# Redesigning a minibinder for a polymerase beta nucleotidyltransferase domain

The target is a polymerase beta nucleotidyltransferase domain-containing protein.

Target sequence: MIEEVVEELKLYPWIIAVYLFGSQATGKAKPYSDYDICVITEPKITKAQRREILSFSSRKIDISIFWDLPIYIRFRVLSEGKPLFVRDEKKLHRIKARAFKEYWDFKPLLERHLKRVLSNV

Starting binder: NKLTEKQFIEGLTQVTSEYSISASFFAIVIKNADSKEEAEQLKKEFREIRRAFLSKVKFLFDNA

Structure prediction before any mutation:
């Protein structure tokens, strides 16, 4: 299950942290909901390393690599998700600070888009 | 073109929650910074986050 996947992911020294996010992390999961797992790697990984991580996906488990996610999803993973494994808390804190800063930098541009949409509704 | 009361309340609630989470985290990492230089950089980043938050709050009130 997800515990077994996390135990396997721990074997890769270039994985900094693993998060559960989405409905399973917020307690809003319905029966048969998928598990959304976000793997936070070192920023630069090879294509082979990427494929290896993504191969842990299954019918009920969706694996995402943190650096591939849109800015707002990165924020939600780190703010609403549950850490399942943390190898390096210091690196994780730095990644989280940067992700929060990027989210807030991005948010004013999203506001202009939403303002335009609301004006047309 | 104005926000409904519901849209305003939901928007303000969400952005305030996001700010509270961000502020609580930055307080922890600033306190635990390894050097004065790192702490000052984190404080600068947080001041920018606060500015963005206040801008979002202003947007909500301007469109209420």
């Amino acid at each position: 299950m997800i515990e077994e996947v996390v135990e396997e992911l721990k074997l890769y020294p270039w994985i900094i942290a693993v998060y559960l996010f989405g409905s399973q992390a917020t307690g809003k999961a319905k029966p048969y909901s998928d598990y959304d797992i976000c793997v936070i790697t070192e920023p630069k990984i090879t294509k082979a390393q990427r494929r290896e991580i993504l191969s842990f996906s299954s019918r009920k488990i969706d694996i995402s690599i943190f650096w591939d996610l849109p800015i707002y999803i990165r924020f939600r993973v780190l703010s609403e998700g549950k850490p399942l494994f943390v190898r390096d808390e210091k690196k994780l804190h730095r990644i989280k600070a940067r992700a929060f800063k990027e989210y807030w930098d991005f948010k004013p541009l999203l506001e202009r888009h939403l303002k335009r949409v609301l004006s047309n509704v | 073109n104005k926000l409904t009361e519901k849209q305003f309340i939901e928007g303000l609630t969400q952005v305030t929650s996001e700010y509270s989470i961000s502020a609580s985290f930055f307080a922890i990492v600033i306190k635990n910074a390894d050097s004065k230089e790192e702490a000052e950089q984190l404080k600068k980043e947080f001041r920018e986050i606060r500015r963005a938050f206040l801008s979002k709050v202003k947007f909500l009130f301007d469109n209420a």

Every structure and outcome here is a computer prediction, and no binding was measured.

1. What happens when the binder's Ala52 changes to Val? This small residue in the second helix rests against the target's Trp104. Computed binding goes down sharply, and the variant has no reliable docked structure. Valine branches right next to the backbone, which may be awkward both for the helix and for the fit against the tryptophan ring.

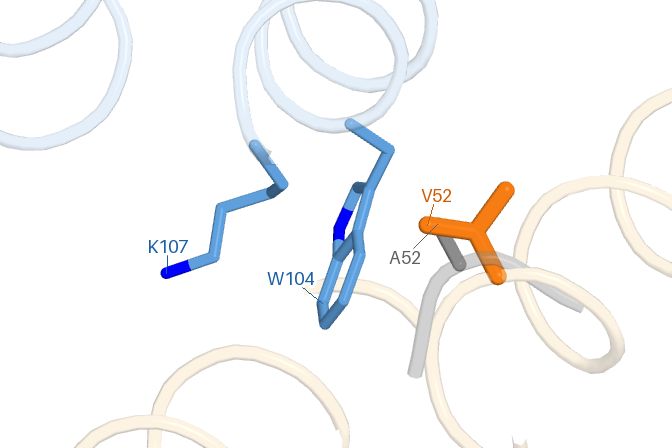
Ala52 to Val near Trp104 and Lys107, with the old side chain in gray, the new one in orange and target residues in blue. Throughout, dashed lines are the polar contacts of just the one model drawn; the text goes by what most predictions agree on, which may be fewer bonds.

2. How does the binder take Glu18 to Ile? From the first helix, the glutamate touches the target's Phe75, Tyr103 and Trp104, hydrogen bonds to Tyr103 and forms a salt bridge with Lys107. The modelled interaction gets much weaker. Isoleucine still meets the aromatic rings, but the polar links disappear and the binder shifts, rearranging contacts along the helix. Nonpolar packing alone seems insufficient here.

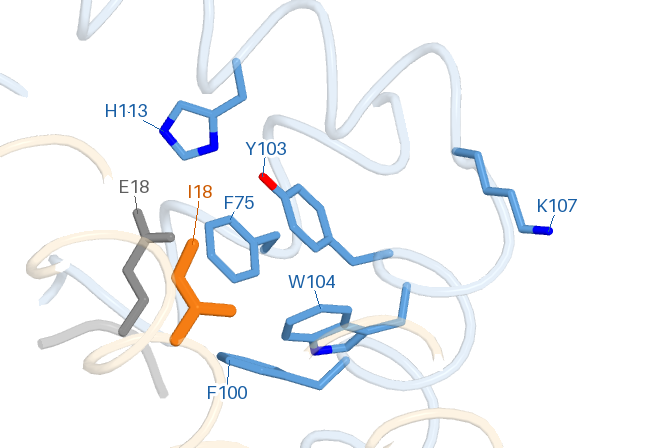
Ile replacing Glu18, with the target's Phe75, Tyr103, Trp104 and Lys107.

3. What about Glu18 to Gln, at the same spot beside the target's Tyr103 and Lys107? This mutation is predicted to destabilize the complex severely, leaving its arrangement uncertain. Glutamine has nearly the shape of glutamate but is neutral, which suggests that the negative charge matters.

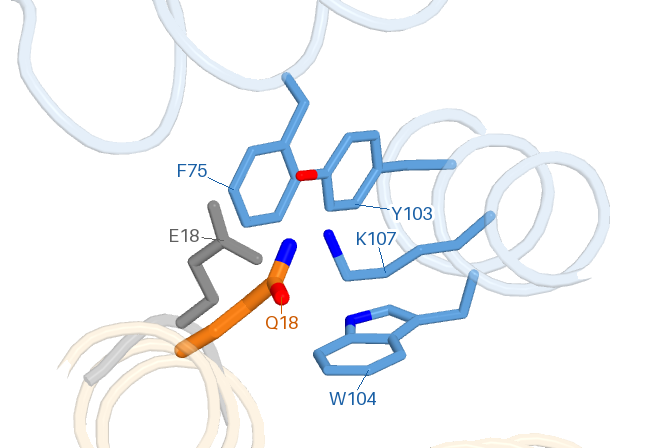
Glu18 to Gln, overlaid on the earlier design's pose near the target's Phe75, Tyr103, Trp104 and Lys107.

4. What does Val15 to Trp do? The binder's valine, in the first helix, lies against the target's Trp104. Computed binding goes up, and Trp15 joins the baseline, the best design so far and the one each new round builds on. The new ring contacts the target's His113 instead, while the binder's Phe59 picks up the target's Leu114. A larger side chain probably reaches surface that valine cannot cover.

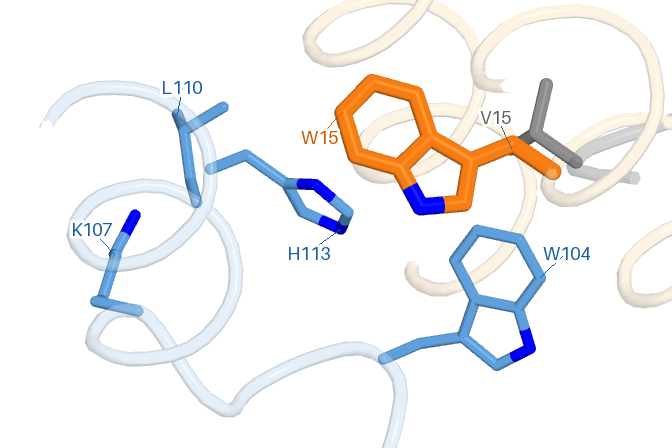
Trp replacing Val15, with the target's Trp104, Lys107, Leu110 and His113.

5. How does Glu48 to Trp play out? In the binder's second helix, Glu48 lies along the target's Lys101 and forms a salt bridge with it. The variant scores far below the baseline. The tryptophan finds no lasting contact, although the binder's Ile49 now touches the target's Phe100. The likely cost is giving up a charge pair for a ring with nothing to rest on.

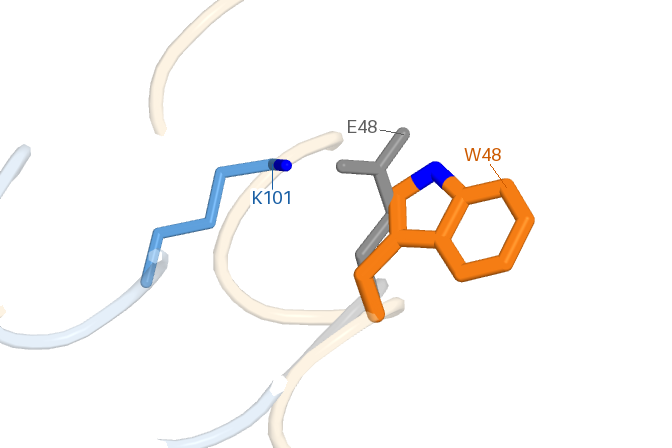
Glu48 to Trp beside the target's Lys101.

6. What comes of Glu38 to Asp? This glutamate, also in the binder's second helix, only grazes the target's Arg94. Computed binding is essentially unchanged, so the baseline keeps Glu38. The shorter aspartate makes no consistent contact, but the binder's Asp34 gains a salt bridge with Arg94, which may make up for any small loss.

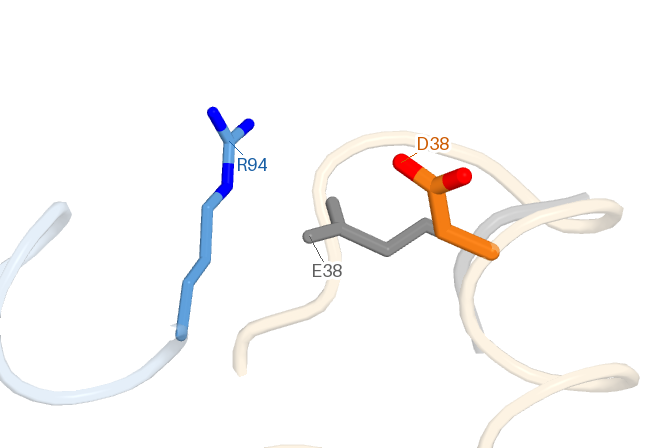
Glu38 to Asp beside the target's Arg94.

7. And Phe59 to Val? Near the end of the binder's second helix, the phenylalanine leans on the target's Leu114. The modelled interaction gets weaker. Valine has no sustained contact with the target. Its short, branched side chain may offer too little nonpolar surface, and it is also less suited to a helix.

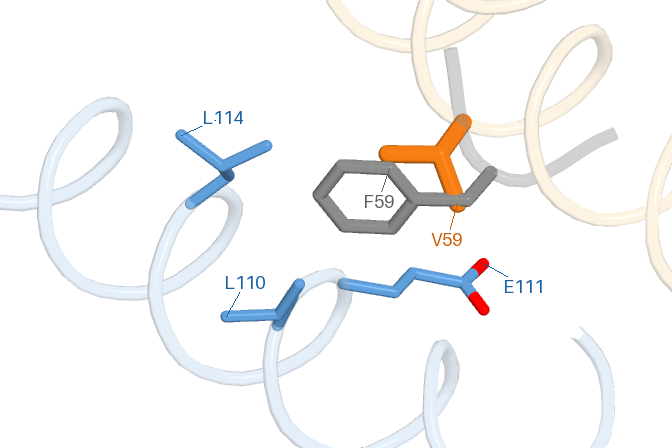
Val replacing Phe59, with the target's Leu110, Glu111 and Leu114.

8. What follows from Asp34 to Tyr? The aspartate sits in the loop between the binder's helices and forms a salt bridge with the target's Lys90. Computed binding goes down steeply, with no trustworthy placement of the binder. Tyrosine removes a negative charge facing a basic patch and adds a bulky ring, and either change could be responsible.

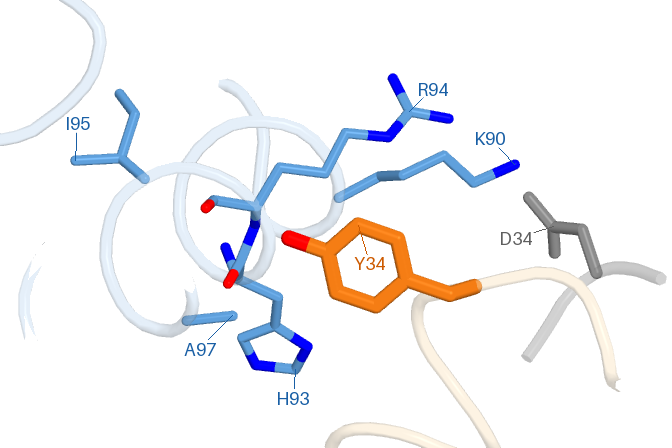
Asp34 to Tyr, overlaid on the earlier design's pose near the target's Lys90, His93 and Arg94.

9. Where does Phe26 to Arg lead? This ring on the binder's first helix covers the target's Ala97 and Phe100. The mutation is predicted to destabilize the complex greatly, and no clear binding mode emerges. Arginine would bring a charge onto a nonpolar patch, probably giving up water without finding an acidic partner.

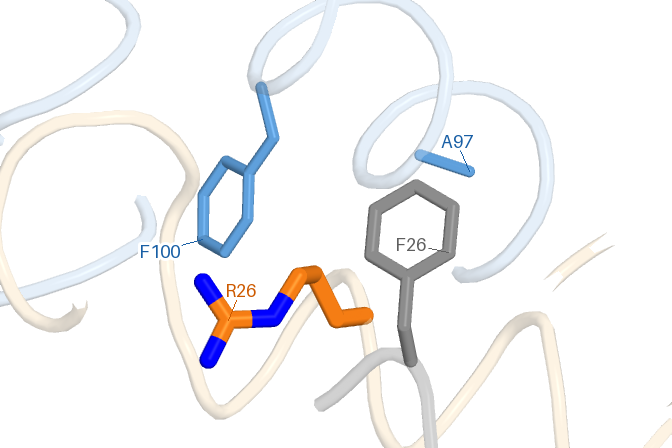
Phe26 to Arg, overlaid on the earlier design's pose beside the target's Ala97 and Phe100.

10. How does Val29 to Leu fare? Late in the binder's first helix, the valine touches the target's His93. The result scores far below the baseline. Leucine keeps that contact, while the binder's Glu48 stops packing against the target's Lys101. The longer side chain might disturb how the helices sit, but the contacts do not explain so large a drop.

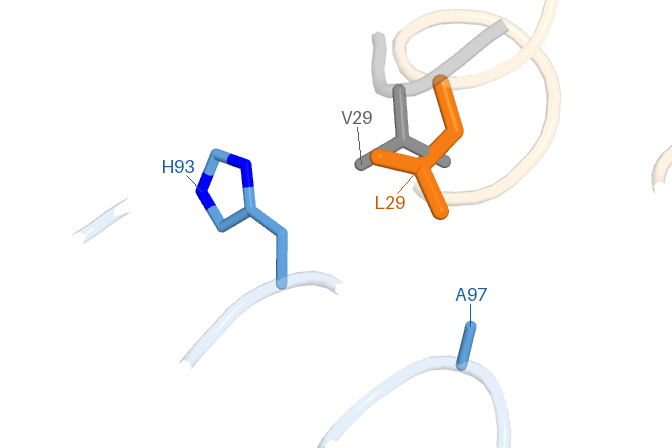
Leu replacing Val29, with the target's His93 and Ala97.

11. What is the effect of Ser22 to Ala? Midway along the binder's first helix, the serine nestles against the target's Phe100 and hydrogen bonds to Trp104. The modelled interaction gets far weaker, and the docking becomes unreliable. Alanine is serine without its hydroxyl, so that hydrogen bond is probably an important anchor among the aromatic rings.

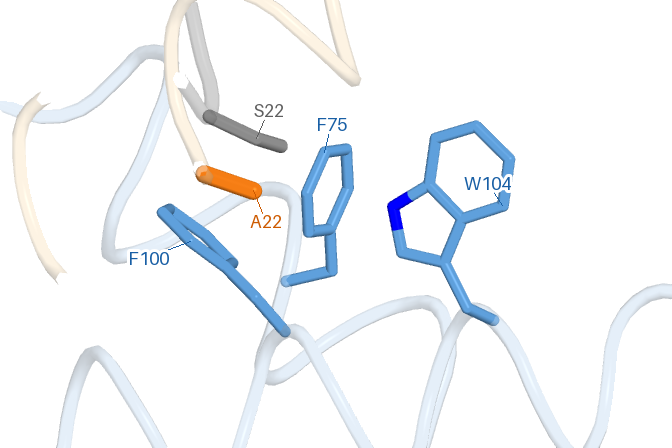
Ser22 to Ala among the target's Phe75, Phe100 and Trp104.

12. What does the binder make of Tyr19 to Arg? The tyrosine is another first-helix residue resting on the target's Trp104. Computed binding goes down by a wide margin, and the binder's position is left in doubt. Arginine can stack on tryptophan in some settings, but this site may need a broad, neutral ring, particularly with the target's lysines in the neighborhood.

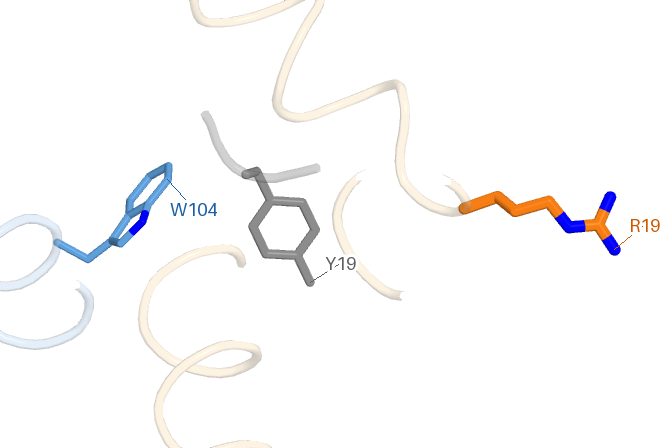
Tyr19 to Arg, overlaid on the earlier design's pose beside the target's Trp104.

13. How about Glu18 to Asn? In the current baseline, this binder glutamate touches the target's Phe75, Tyr103 and Trp104 and hydrogen bonds to Tyr103, though the Lys107 salt bridge is absent. The variant scores far below the baseline. Asparagine stays against the rings, but the hydrogen bond goes and the binder moves. Being shorter and neutral, it presumably cannot engage the tyrosine hydroxyl as glutamate does.

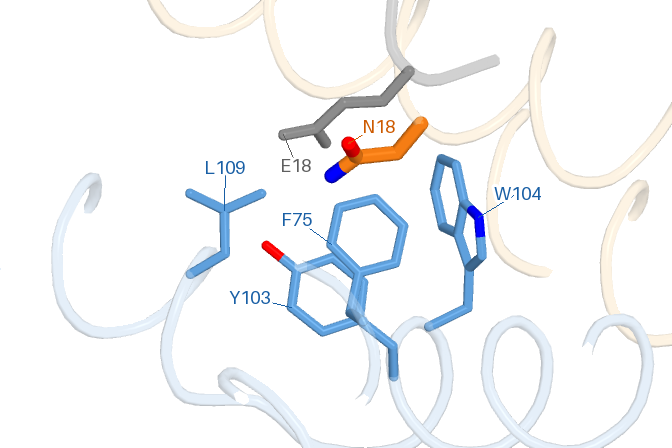
Asn replacing Glu18, with the target's Phe75, Tyr103 and Trp104.

14. What happens with Glu18 to Gly, removing the side chain that meets the target's Phe75, Tyr103 and Trp104? The change is predicted to destabilize the complex heavily, and it yields no dependable bound structure. Glycine can supply neither the packing nor the side-chain hydrogen bond, and its flexibility may loosen the helix too.

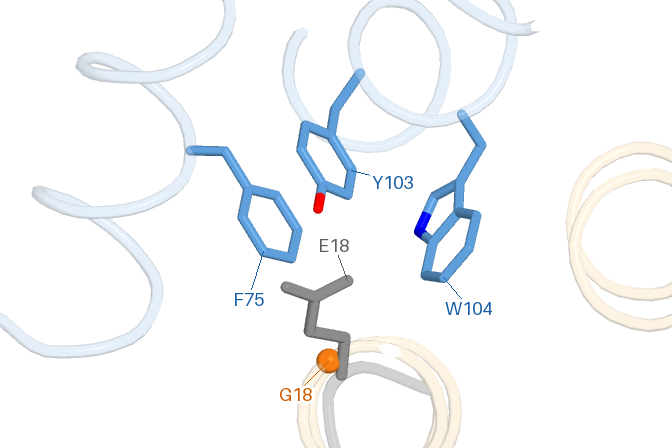
Glu18 to Gly beside the target's Phe75, Tyr103 and Trp104.

15. What does Glu38 to Tyr bring, where the binder just brushes the target's Arg94? The modelled interaction gets much weaker, with no convincing docked arrangement. Since aspartate is tolerated here without a steady contact, the trouble is more likely the lost negative charge near a basic surface, or the bulk of the ring.

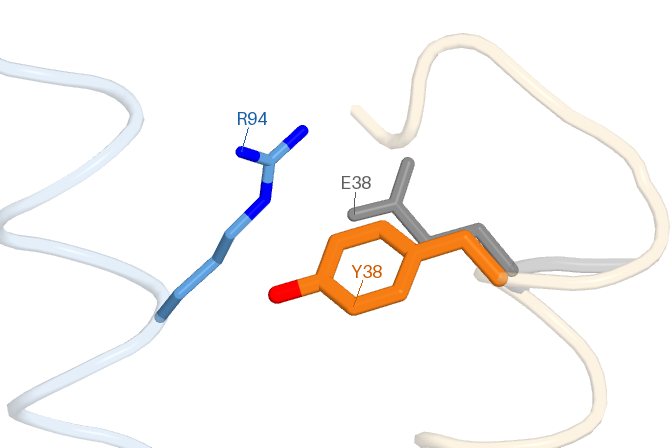
Glu38 to Tyr, overlaid on the earlier design's pose beside the target's Arg94.

16. How does Phe25 to Ile turn out? On the binder's first helix, the phenylalanine spans the target's His93, Lys96, Ala97 and Phe100. This mutation is predicted to stabilize the complex, and Ile25 enters the baseline alongside Trp15. Isoleucine keeps these partners except His93, which the binder's Ile28 now meets. The binder's Val29 reaches the target's Arg94, and Glu18 regains its salt bridge with Lys107. Some packing is lost, between the binder's Glu18 and the target's Trp104 and between the binder's Phe26 and the target's Phe100. The smaller side chain may let the helix settle more comfortably overall.

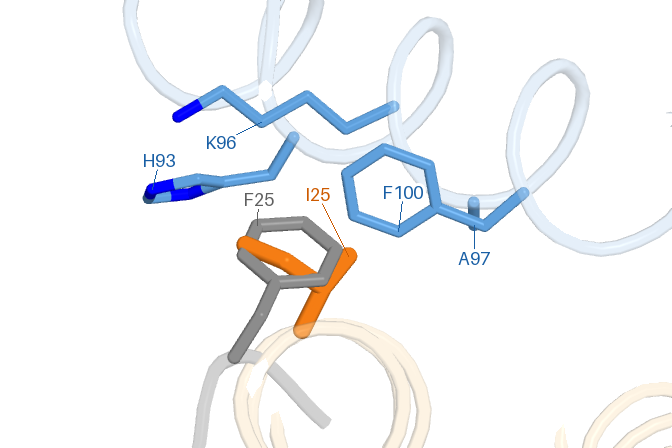
Ile replacing Phe25, with the target's His93, Lys96, Ala97 and Phe100.

17. What results from Glu18 to Arg? The binder's glutamate now touches the target's Phe75 and Tyr103, with a hydrogen bond to Tyr103 and a salt bridge to Lys107. Computed binding goes down sharply. Arginine preserves the packing and a hydrogen bond to Tyr103, and the binder's Trp15 gains contact with the target's Trp104, but the salt bridge is gone. Together with the other substitutions here, this suggests the site needs negative charge as well as reach.

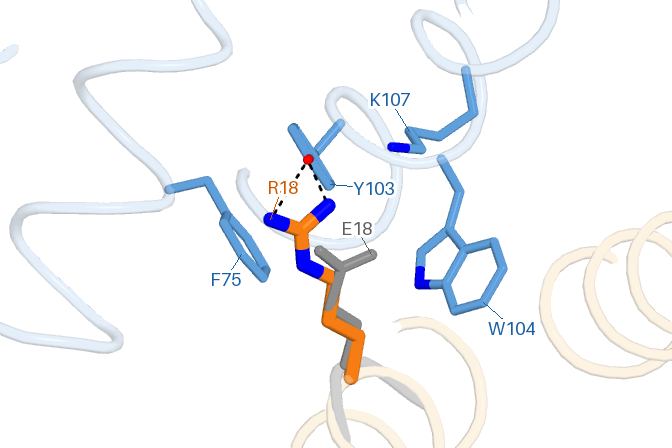
Arg replacing Glu18, with the target's Phe75, Tyr103, Trp104 and Lys107.

18. What about Phe59 to Met? In this baseline the binder's phenylalanine rests on the target's Lys115. The variant scores about level with the baseline, and Phe59 stays. Methionine holds no steady contact, just like valine in round 7, so lost contact alone cannot explain valine's drop. Methionine's length and better fit to a helix may account for the difference, although the baselines differ too.

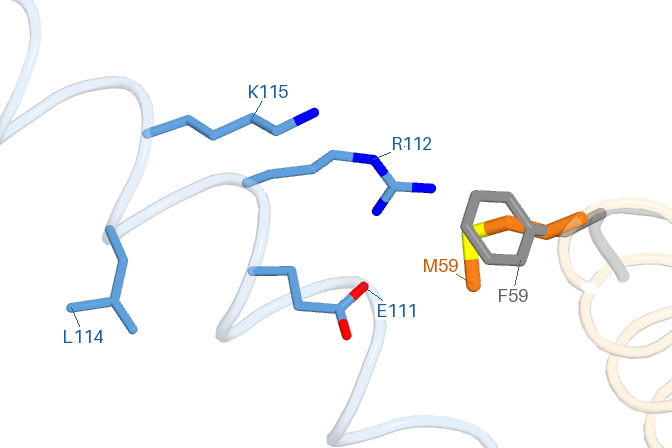
Met replacing Phe59, with the target's Glu111, Leu114 and Lys115.

19. How does Ala52 to Arg work out, where the binder's alanine meets the target's Trp104? The modelled interaction stays about as strong, so Ala52 is retained. Arginine keeps the Trp104 contact, extends to the target's Asp105 and Pro108, and forms a salt bridge with Asp105. The costs of ordering a flexible side chain and stripping water from its charge may cancel those gains. Its tolerance also suggests that valine's problem in round 1 is branching rather than size.

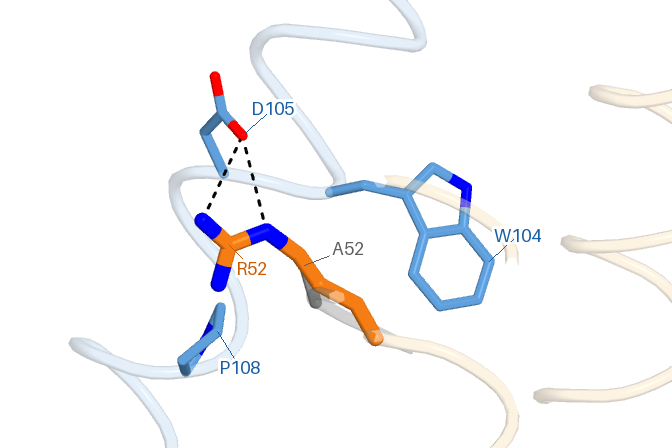
Arg replacing Ala52, with the target's Trp104, Asp105 and Pro108.

The best design overall carries Val15 to Trp and Phe25 to Ile. It scores above the starting binder, and its interface is predicted with confidence.

Final binder: NKLTEKQFIEGLTQWTSEYSISASIFAIVIKNADSKEEAEQLKKEFREIRRAFLSKVKFLFDNA

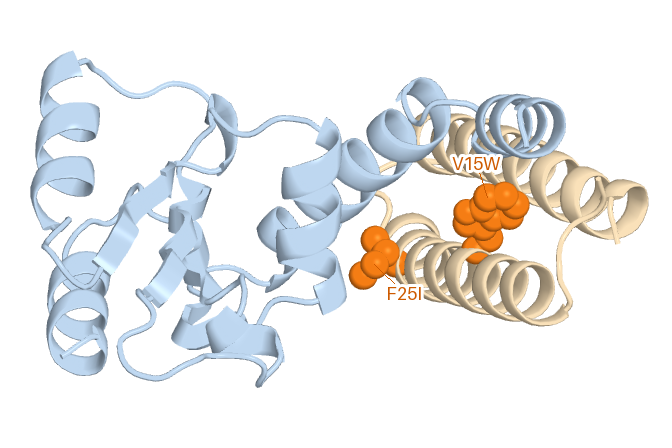
The final complex, with the target in pale blue, the binder in pale orange and the side chains that differ from the start as orange spheres.

So what does this target want from a binder? The predictions favor close packing around its Ala97, Phe100 and Trp104. The binder's first helix supplies Tyr19, Ile21, Ile25 and Phe26, while the second adds Ile49, Ala52 and Phe53. Binder position 25 prefers isoleucine to phenylalanine, and position 29, by the target's His93, prefers valine to leucine. Tryptophan is favored over valine at position 15, even though it has no steady target contact in the final model.

The predictions also favor specific polar anchors. The binder's Ser22 offers a small hydroxyl to the target's Trp104, and Glu18 pairs with the target's Tyr103 and Lys107 in a way no tested replacement matches. Acidic side chains at binder positions 34, 38 and 48 suit the target's Lys90, Arg94 and Lys101. There is some freedom at position 38 for aspartate, at 52 for arginine and at 59 for methionine.

In these models, the changes to avoid are replacing those acids with aromatic rings, putting arginine at binder positions 18, 19 or 26, removing the hydroxyl at 22, and placing valine at 52 or 59.